User: Here are a phasin domain-containing protein from Alphaproteobacteria and a minibinder designed against it.

Target: MATTSKTDTVENGIAALFKTPNFDMSAVMDAQRKNVEAFIEANRVAFEGYKTVSEKNAALVRTMFEDASGVATDVLNGKTPEANAGKQAEFAQDVARKSLESFREVSELALNVNRDAFGVIQKRFTQSMDELKAVKAK

Starting design: MSKELREYLIGETKAIISATKTFLAGVEEIDRLLGGKYPAAQEHAKKLRKFLKKLYEVLEELENEN

This is the structural model for those sequences.
């Protein structure tokens, strides 16, 4: 039951675009597919980068926490003056704070990359619709 | 529309759907790692979900030829 009506657009707008056989339909669709695939890959690379930095930051924080715990143990055993233990704890806390700040900055960068990549896909989709409307209006 | 053209458009729409789902998964993971309910991530995820719904509607139209 195929129905062709005025409200459904006489031809698919893409079909109208390809009334000119010299326009390569496969080439146009291939270009769009490649754009989408490139943006998927860009987002994947950015996300993997974020994951790697996050893992490194977590390891650094854990190491600093272990160092602080070791200093506390040394103080309880009389091995290190409390002033030295306090400075080592402040150092570990400062490194952890800086690592968390870096983690947030990388996460916000990854969000921005994701947003920009999606924006290109959305723009490309919109352009395709506008191209179809322009062909029909002629 | 020729059968080849319709099938090609279905493939492209599926590719865009796959890409949008990947972006959405990435945004949701970033949001979780930031403690959840991060405003910029939530707003972007909302836009991705809206776009994904539109893409499924387009795909359904192409597959059903209605």

How does the binder sit on the target?

Reply: It lays two helices against a largely hydrophobic, helical surface. On the binder's first helix, I16 meets target I121, F23 nestles among target F39, N43, N114, A117 and F118, and V27 and I30 cover target L111. In the binder's loop, Y38 hydrogen-bonds to target E108. On its second helix, H44 hydrogen-bonds to target N114, while L48, F51 and L55 run along target F118 and F125.

Every structure and outcome here comes from a computed prediction of the interface, with nothing measured in a lab. Each trial is compared with the working design, meaning the best one so far.

User: True or false: V27K would boost the binder's affinity for the target.

Reply: False; predicted affinity goes down. Binder V27 rests against target L111 and N114, and with lysine there the binder cannot be placed reliably. A long, charged side chain probably fits poorly beside the target's leucine, where it would have to shed water.

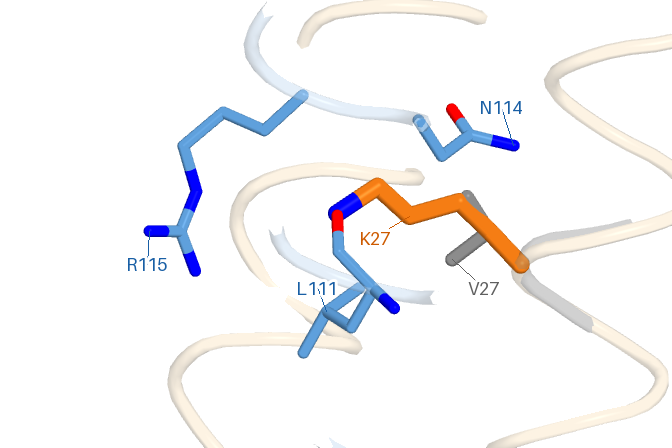
V27K laid onto the earlier pose, with the old side chain gray, the new one orange, and target L111, N114 and R115 blue. The close-ups each come from a single predicted structure, whose polar contacts are dashed; only those that persist from model to model count as bonds in the text.

User: Report the expected binding outcome of F23A relative to the working design.

Reply: Likely impaired. Alanine removes the ring that reaches target F39, A117 and F118, and no dependable binding arrangement emerges. The hydrogen bond from binder F23 to target N114 uses the backbone, which alanine also has, so lost hydrophobic bulk is the likelier cause.

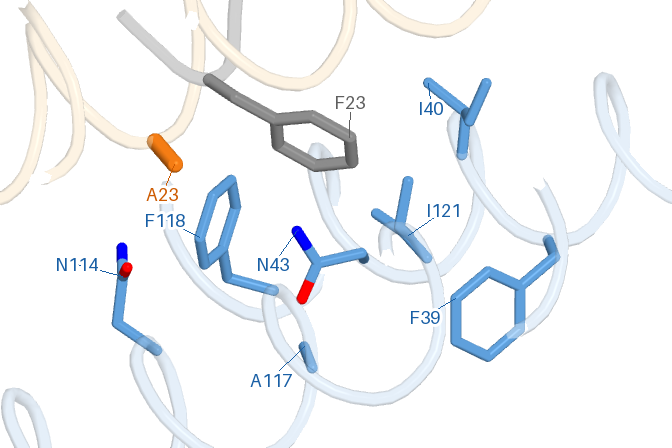
F23A amid target F39, N43, N114, A117 and F118.

User: Is L34F tolerated without loss of affinity?

Reply: Yes, with predicted affinity about unchanged. Binder L34, late in the first helix, touches target S107, and phenylalanine extends to target F103 and R104 as well. Elsewhere, binder Y8 picks up target Q32. The added contacts bring no clear benefit, so leucine stays.

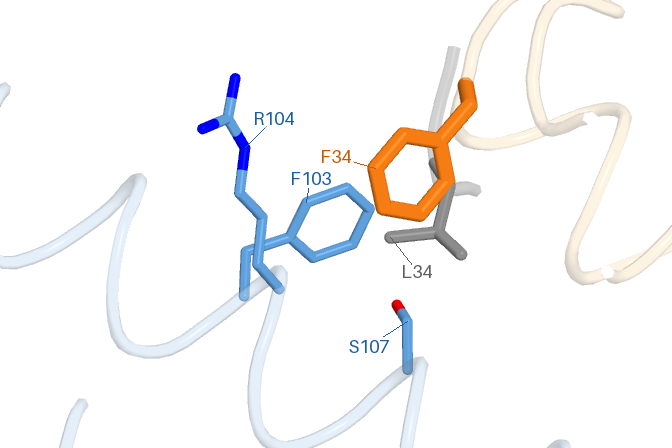
L34F near target F103, R104 and S107, with the old binder laid onto the new pose.

User: Does the F23S/I30A variant retain less affinity than the working design?

Reply: Yes, it is predicted to retain less. Serine replaces the binder's F23 ring with a small polar group, while alanine shortens the side chain that meets target F47, A110 and L111. The variant's placement is uncertain. Both changes remove hydrophobic surface, but since F23A alone also hurts, this trial cannot show whether I30A adds a cost.

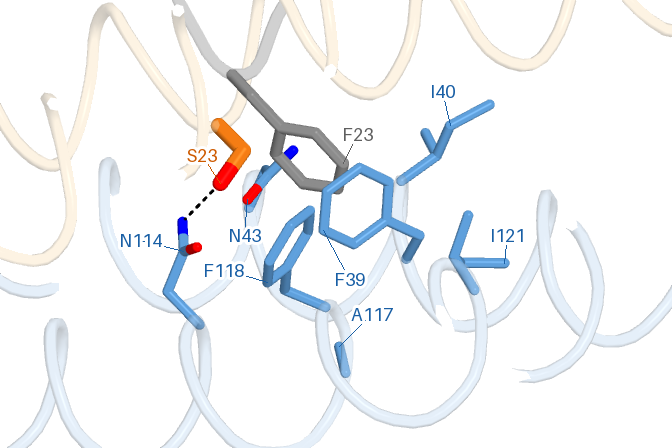
F23S with target F39, N114, A117 and F118.

User: Evaluate the effect of K47L on affinity.

Reply: Computed affinity decreases. Binder K47, on the second helix, only grazes target F118, and the leucine variant yields no trustworthy model of the complex. So faint a contact does not explain the loss. The starting design remains the working design.

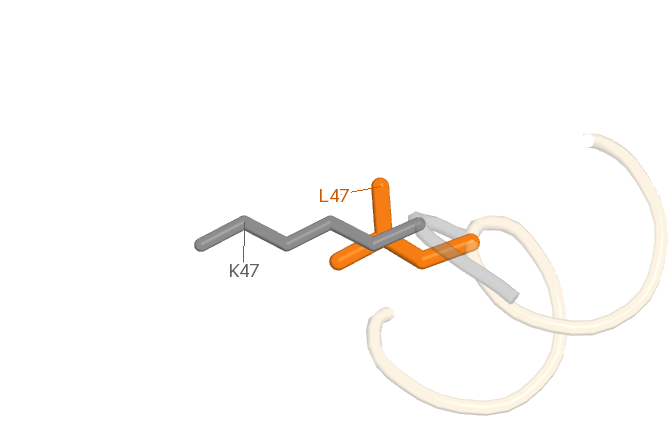
K47L, with no target residue close enough to be drawn.

User: True or false: L48I would boost affinity.

Reply: True, predicted affinity goes up. At this second-helix position, both leucine and isoleucine lie against target F118. Isoleucine branches closer to the backbone and may fit the ring better, although the contacts show no difference. L48I is carried forward.

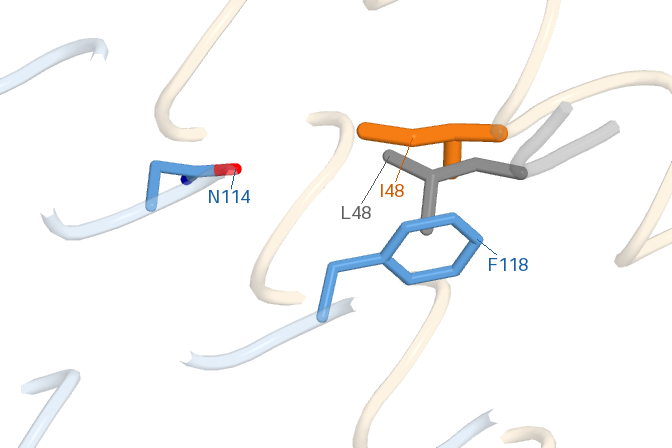
L48I beside target N114 and F118.

User: What binding outcome is expected for F23M/G26A?

Reply: Likely comparable to the working design. The binder shifts, and its M23 keeps the backbone hydrogen bond to target N114 and the contacts with target A117 and F118, trading packing against N114 for I121. Binder A26, a turn along the helix, only brushes the target, as glycine does. Methionine seems large and hydrophobic enough to stand in for the ring in this pairing. Neither change is kept.

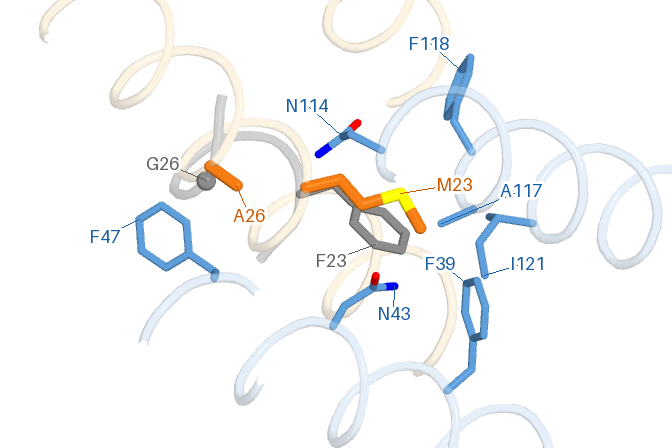
F23M/G26A with target F47, N114, A117, F118 and I121.

User: Is I16F tolerated without loss of affinity?

Reply: Yes, and predicted affinity even improves greatly. In the working design, binder I16 leans on target F125. Phenylalanine reaches target N35, F39, I121, R124 and F125, bridging stretches far apart in the target's sequence. The binder repositions, its Y8 meeting target V28 and hydrogen-bonding to target N35, and its E12 hydrogen-bonding to target S128. The broad ring plausibly fills a partly aromatic pocket that isoleucine cannot span. I16F joins L48I in the working design.

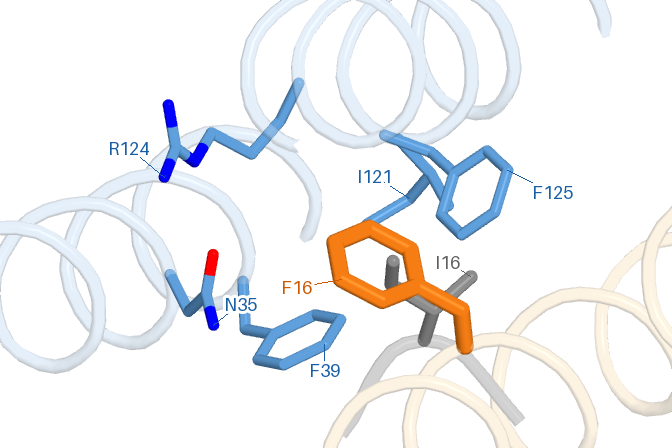
I16F among target N35, F39, I121, R124 and F125.

User: Does A15G/L55M retain less affinity than the working design?

Reply: No, it is expected to retain about the same. Glycine at binder position 15 gives up most of the contact with target F39, while methionine at 55 stays against target F125. Binder V58 gains target F125 and M129, and binder Y8 loses its hydrogen bond to target N35. The gains and losses may offset each other, and the pair is set aside.

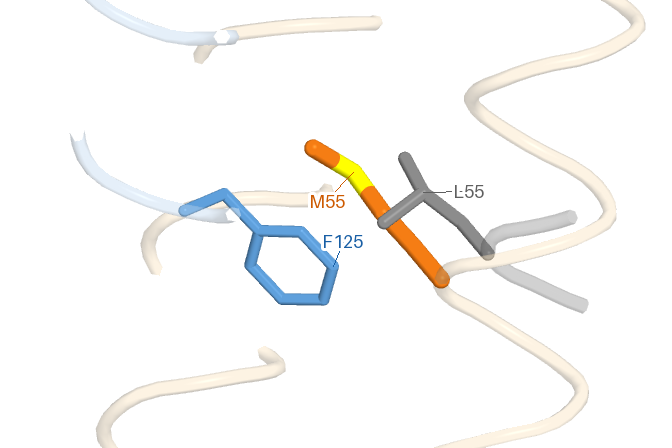
L55M next to target F125.

User: Evaluate the effect of A19G/F23M on affinity.

Reply: Modelled affinity decreases sharply. Binder A19 sits against target F39, whereas glycine merely skims target I40. Binder M23 still reaches target A117, F118 and I121. The binder moves, and despite new contacts with target M29, R44 and Y50, its Y8 and E12 lose their hydrogen bonds to target N35.

Suspicion falls on glycine, which removes a methyl group and tends to loosen helices, because F23M is tolerated alongside G26A. That trial lacks binder F16, however, and A19G is not isolated here.

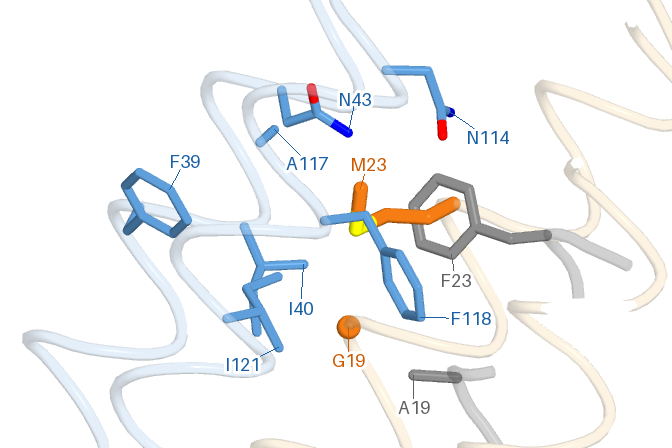
A19G/F23M with target F39, I40, A117, F118 and I121.

User: True or false: F16A/H44R would boost affinity.

Reply: False; predicted affinity goes far down. Alanine takes the ring out of the pocket around target F39 and F125, and arginine replaces the histidine that hydrogen-bonds to target N114 and lies against target R115. No binding mode can be assigned with confidence. An emptied pocket and repulsion between arginines are both plausible, and their shares cannot be separated.

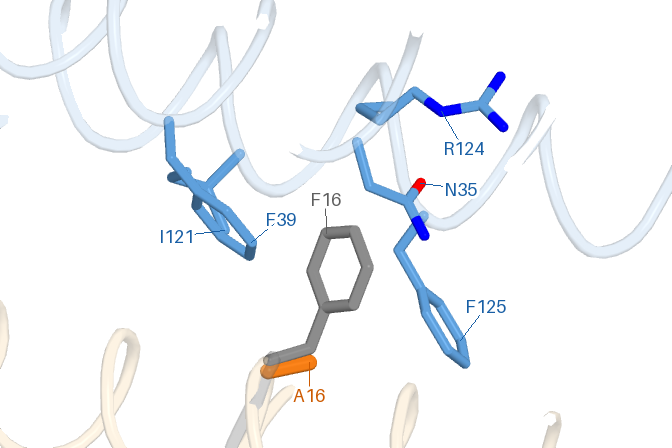
F16A laid onto the earlier pose, with target N35, F39, I121, R124 and F125.

User: Report the expected binding outcome of L9A/V27A.

Reply: Likely improved relative to the working design. On the binder's first helix, L9 contacts target L132 and V27 contacts target N114, and the alanines hardly reach those partners. New packing appears elsewhere: binder M1 with target K136, binder L5 with target L132, and binder H44 with target N114. Smaller side chains may let their neighbours settle closer, though neither change can be credited alone. Both are carried forward.

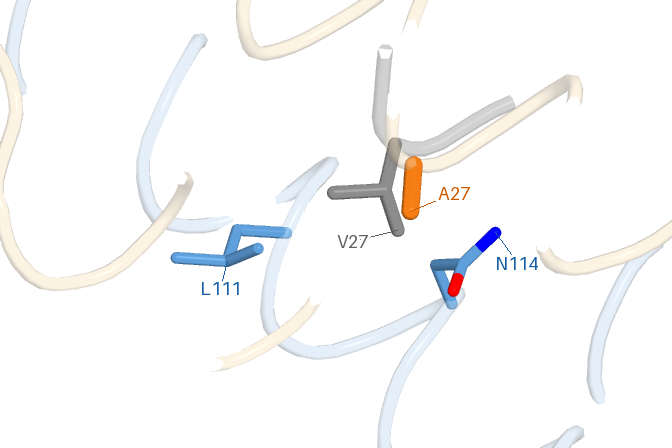
V27A beside target L111 and N114.

User: Is F16R tolerated without loss of affinity?

Reply: No, much of the predicted affinity is lost. Arginine leaves the ring's pocket, hydrogen-bonding instead with target Y50 and S54 and touching target A58. In the displaced binder, Y8 and E12 lose hydrogen bonds to target Q32 and S128, and A15 parts from target F39. A positive charge probably suits neither the hydrophobic pocket nor target R124 within it.

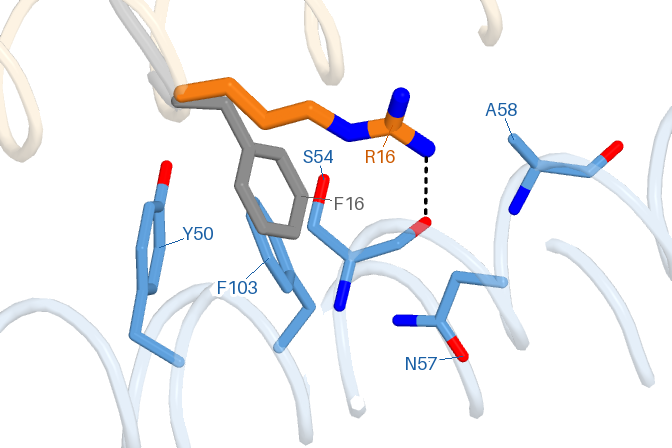
F16R near target Y50, S54 and A58, with the old binder laid onto the new pose.

User: Does the F16I variant retain less affinity than the working design?

Reply: Yes, far less in the prediction. Of the ring's partners, isoleucine keeps only target F125. The binder shifts, its Y8 loses hydrogen bonds to target Q32 and N35, and its E12 no longer rests against target N35. This mirrors I16F and suggests that the ring still matters with L9A/V27A in place.

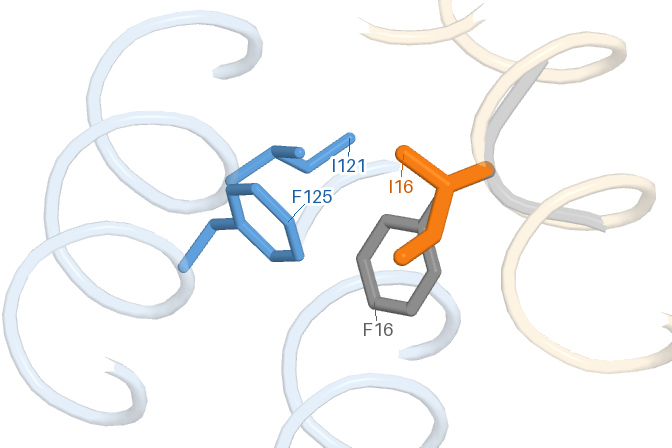
F16I near target I121 and F125, with the old binder laid onto the new pose.

User: Evaluate the effect of F16M on affinity.

Reply: Computed affinity decreases steeply. Methionine also holds only target F125. As the binder moves, its L33 finds target F103, but its Y8 loses the hydrogen bond to target N35 and its A15 leaves target F39. Hydrophobicity alone seems insufficient here, and the pocket appears to prefer a flat, rigid ring. Binder F16 stays.

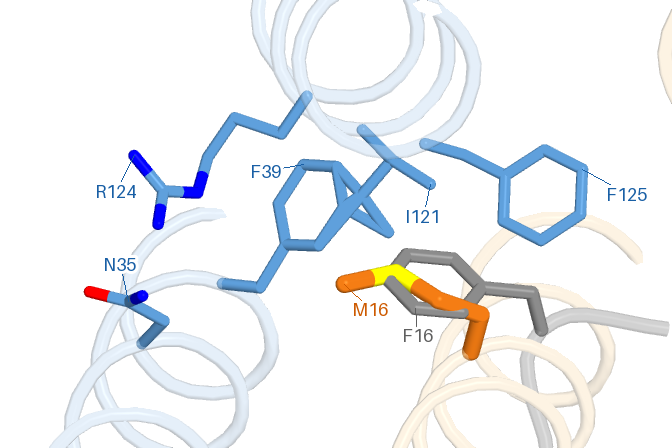
F16M among target N35, F39, I121, R124 and F125.

User: True or false: G26T/L55A would boost affinity.

Reply: False; predicted affinity stays about level. Threonine at binder position 26 makes fuller contact with target N114 than glycine does, and alanine at 55 still touches target F125. Binder M1 and A9 gain target L132 and binder T13 gains target F125, while binder E12 loses its packing against target N35. Both positions look permissive, at least together, and the pair is not adopted.

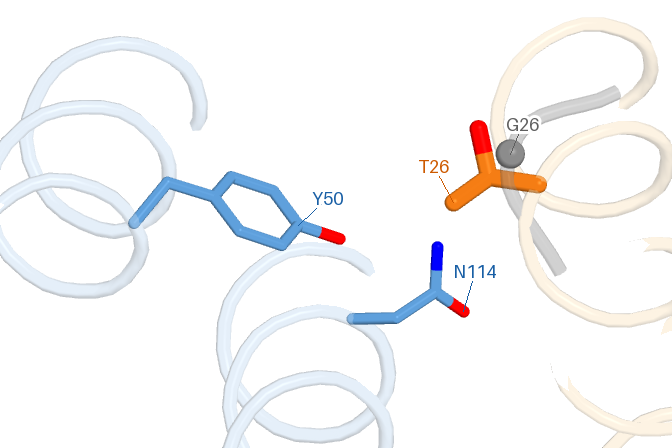
G26T with target Y50 and N114.

User: Report the expected binding outcome of A9L/L55R.

Reply: Likely comparable. Binder A9 grazes target L132, and leucine instead grazes target I14. Arginine at 55 keeps the contact with target F125, perhaps through its hydrocarbon stem. Binder L5 gains the target's own F23, while binder M1 and F51 lose target K136 and Q122, respectively. Restoring L9 without a clear cost hints that V27A drives the earlier gain, but L55R clouds that comparison. The working design is unchanged.

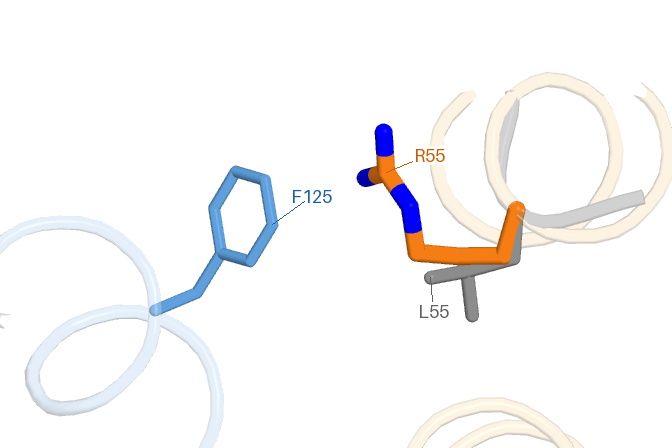
L55R beside target F125, with the old binder laid onto the new pose.

User: Which design ranks best overall?

Reply: The one carrying L9A/I16F/V27A/L48I, which has a confidently modelled interface and is predicted to bind far better than the start.

Final design: MSKELREYAIGETKAFISATKTFLAGAEEIDRLLGGKYPAAQEHAKKIRKFLKKLYEVLEELENEN

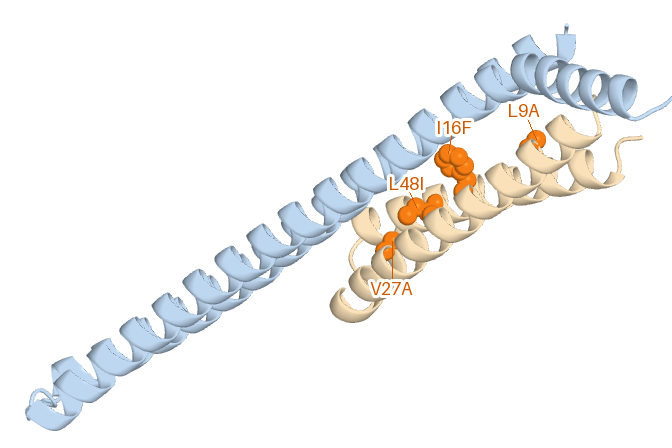
The whole final complex, with the target pale blue, the binder pale orange and the side chains that differ from the start as orange spheres.

User: What does this target want from a binder?

Reply: Above all, the predictions favor phenylalanine at binder position 16, between target N35, F39, I121, R124 and F125. They also favor a large hydrophobic residue at binder 23 against target A117, F118 and I121, and isoleucine over leucine at binder 48 against target F118. Alanines at binder 9 and 27 are favored as a pair.

Around that core, the final model places binder A19 on target F39 and I121, and binder F51 across target F118, Q122 and F125. Hydrogen bonds link binder Y8 and E12 to target N35, binder Y38 to target E108, and binder H44 to target N114, though no trial isolates these residues. Binder 34 accepts phenylalanine, and binder 26 and 55 accept varied side chains in paired changes, all without clear gain.

On the binder, the predictions argue against aliphatic or charged replacements at 16, small residues at 23, lysine at 27 and leucine at 47, and, less certainly, glycine at 19.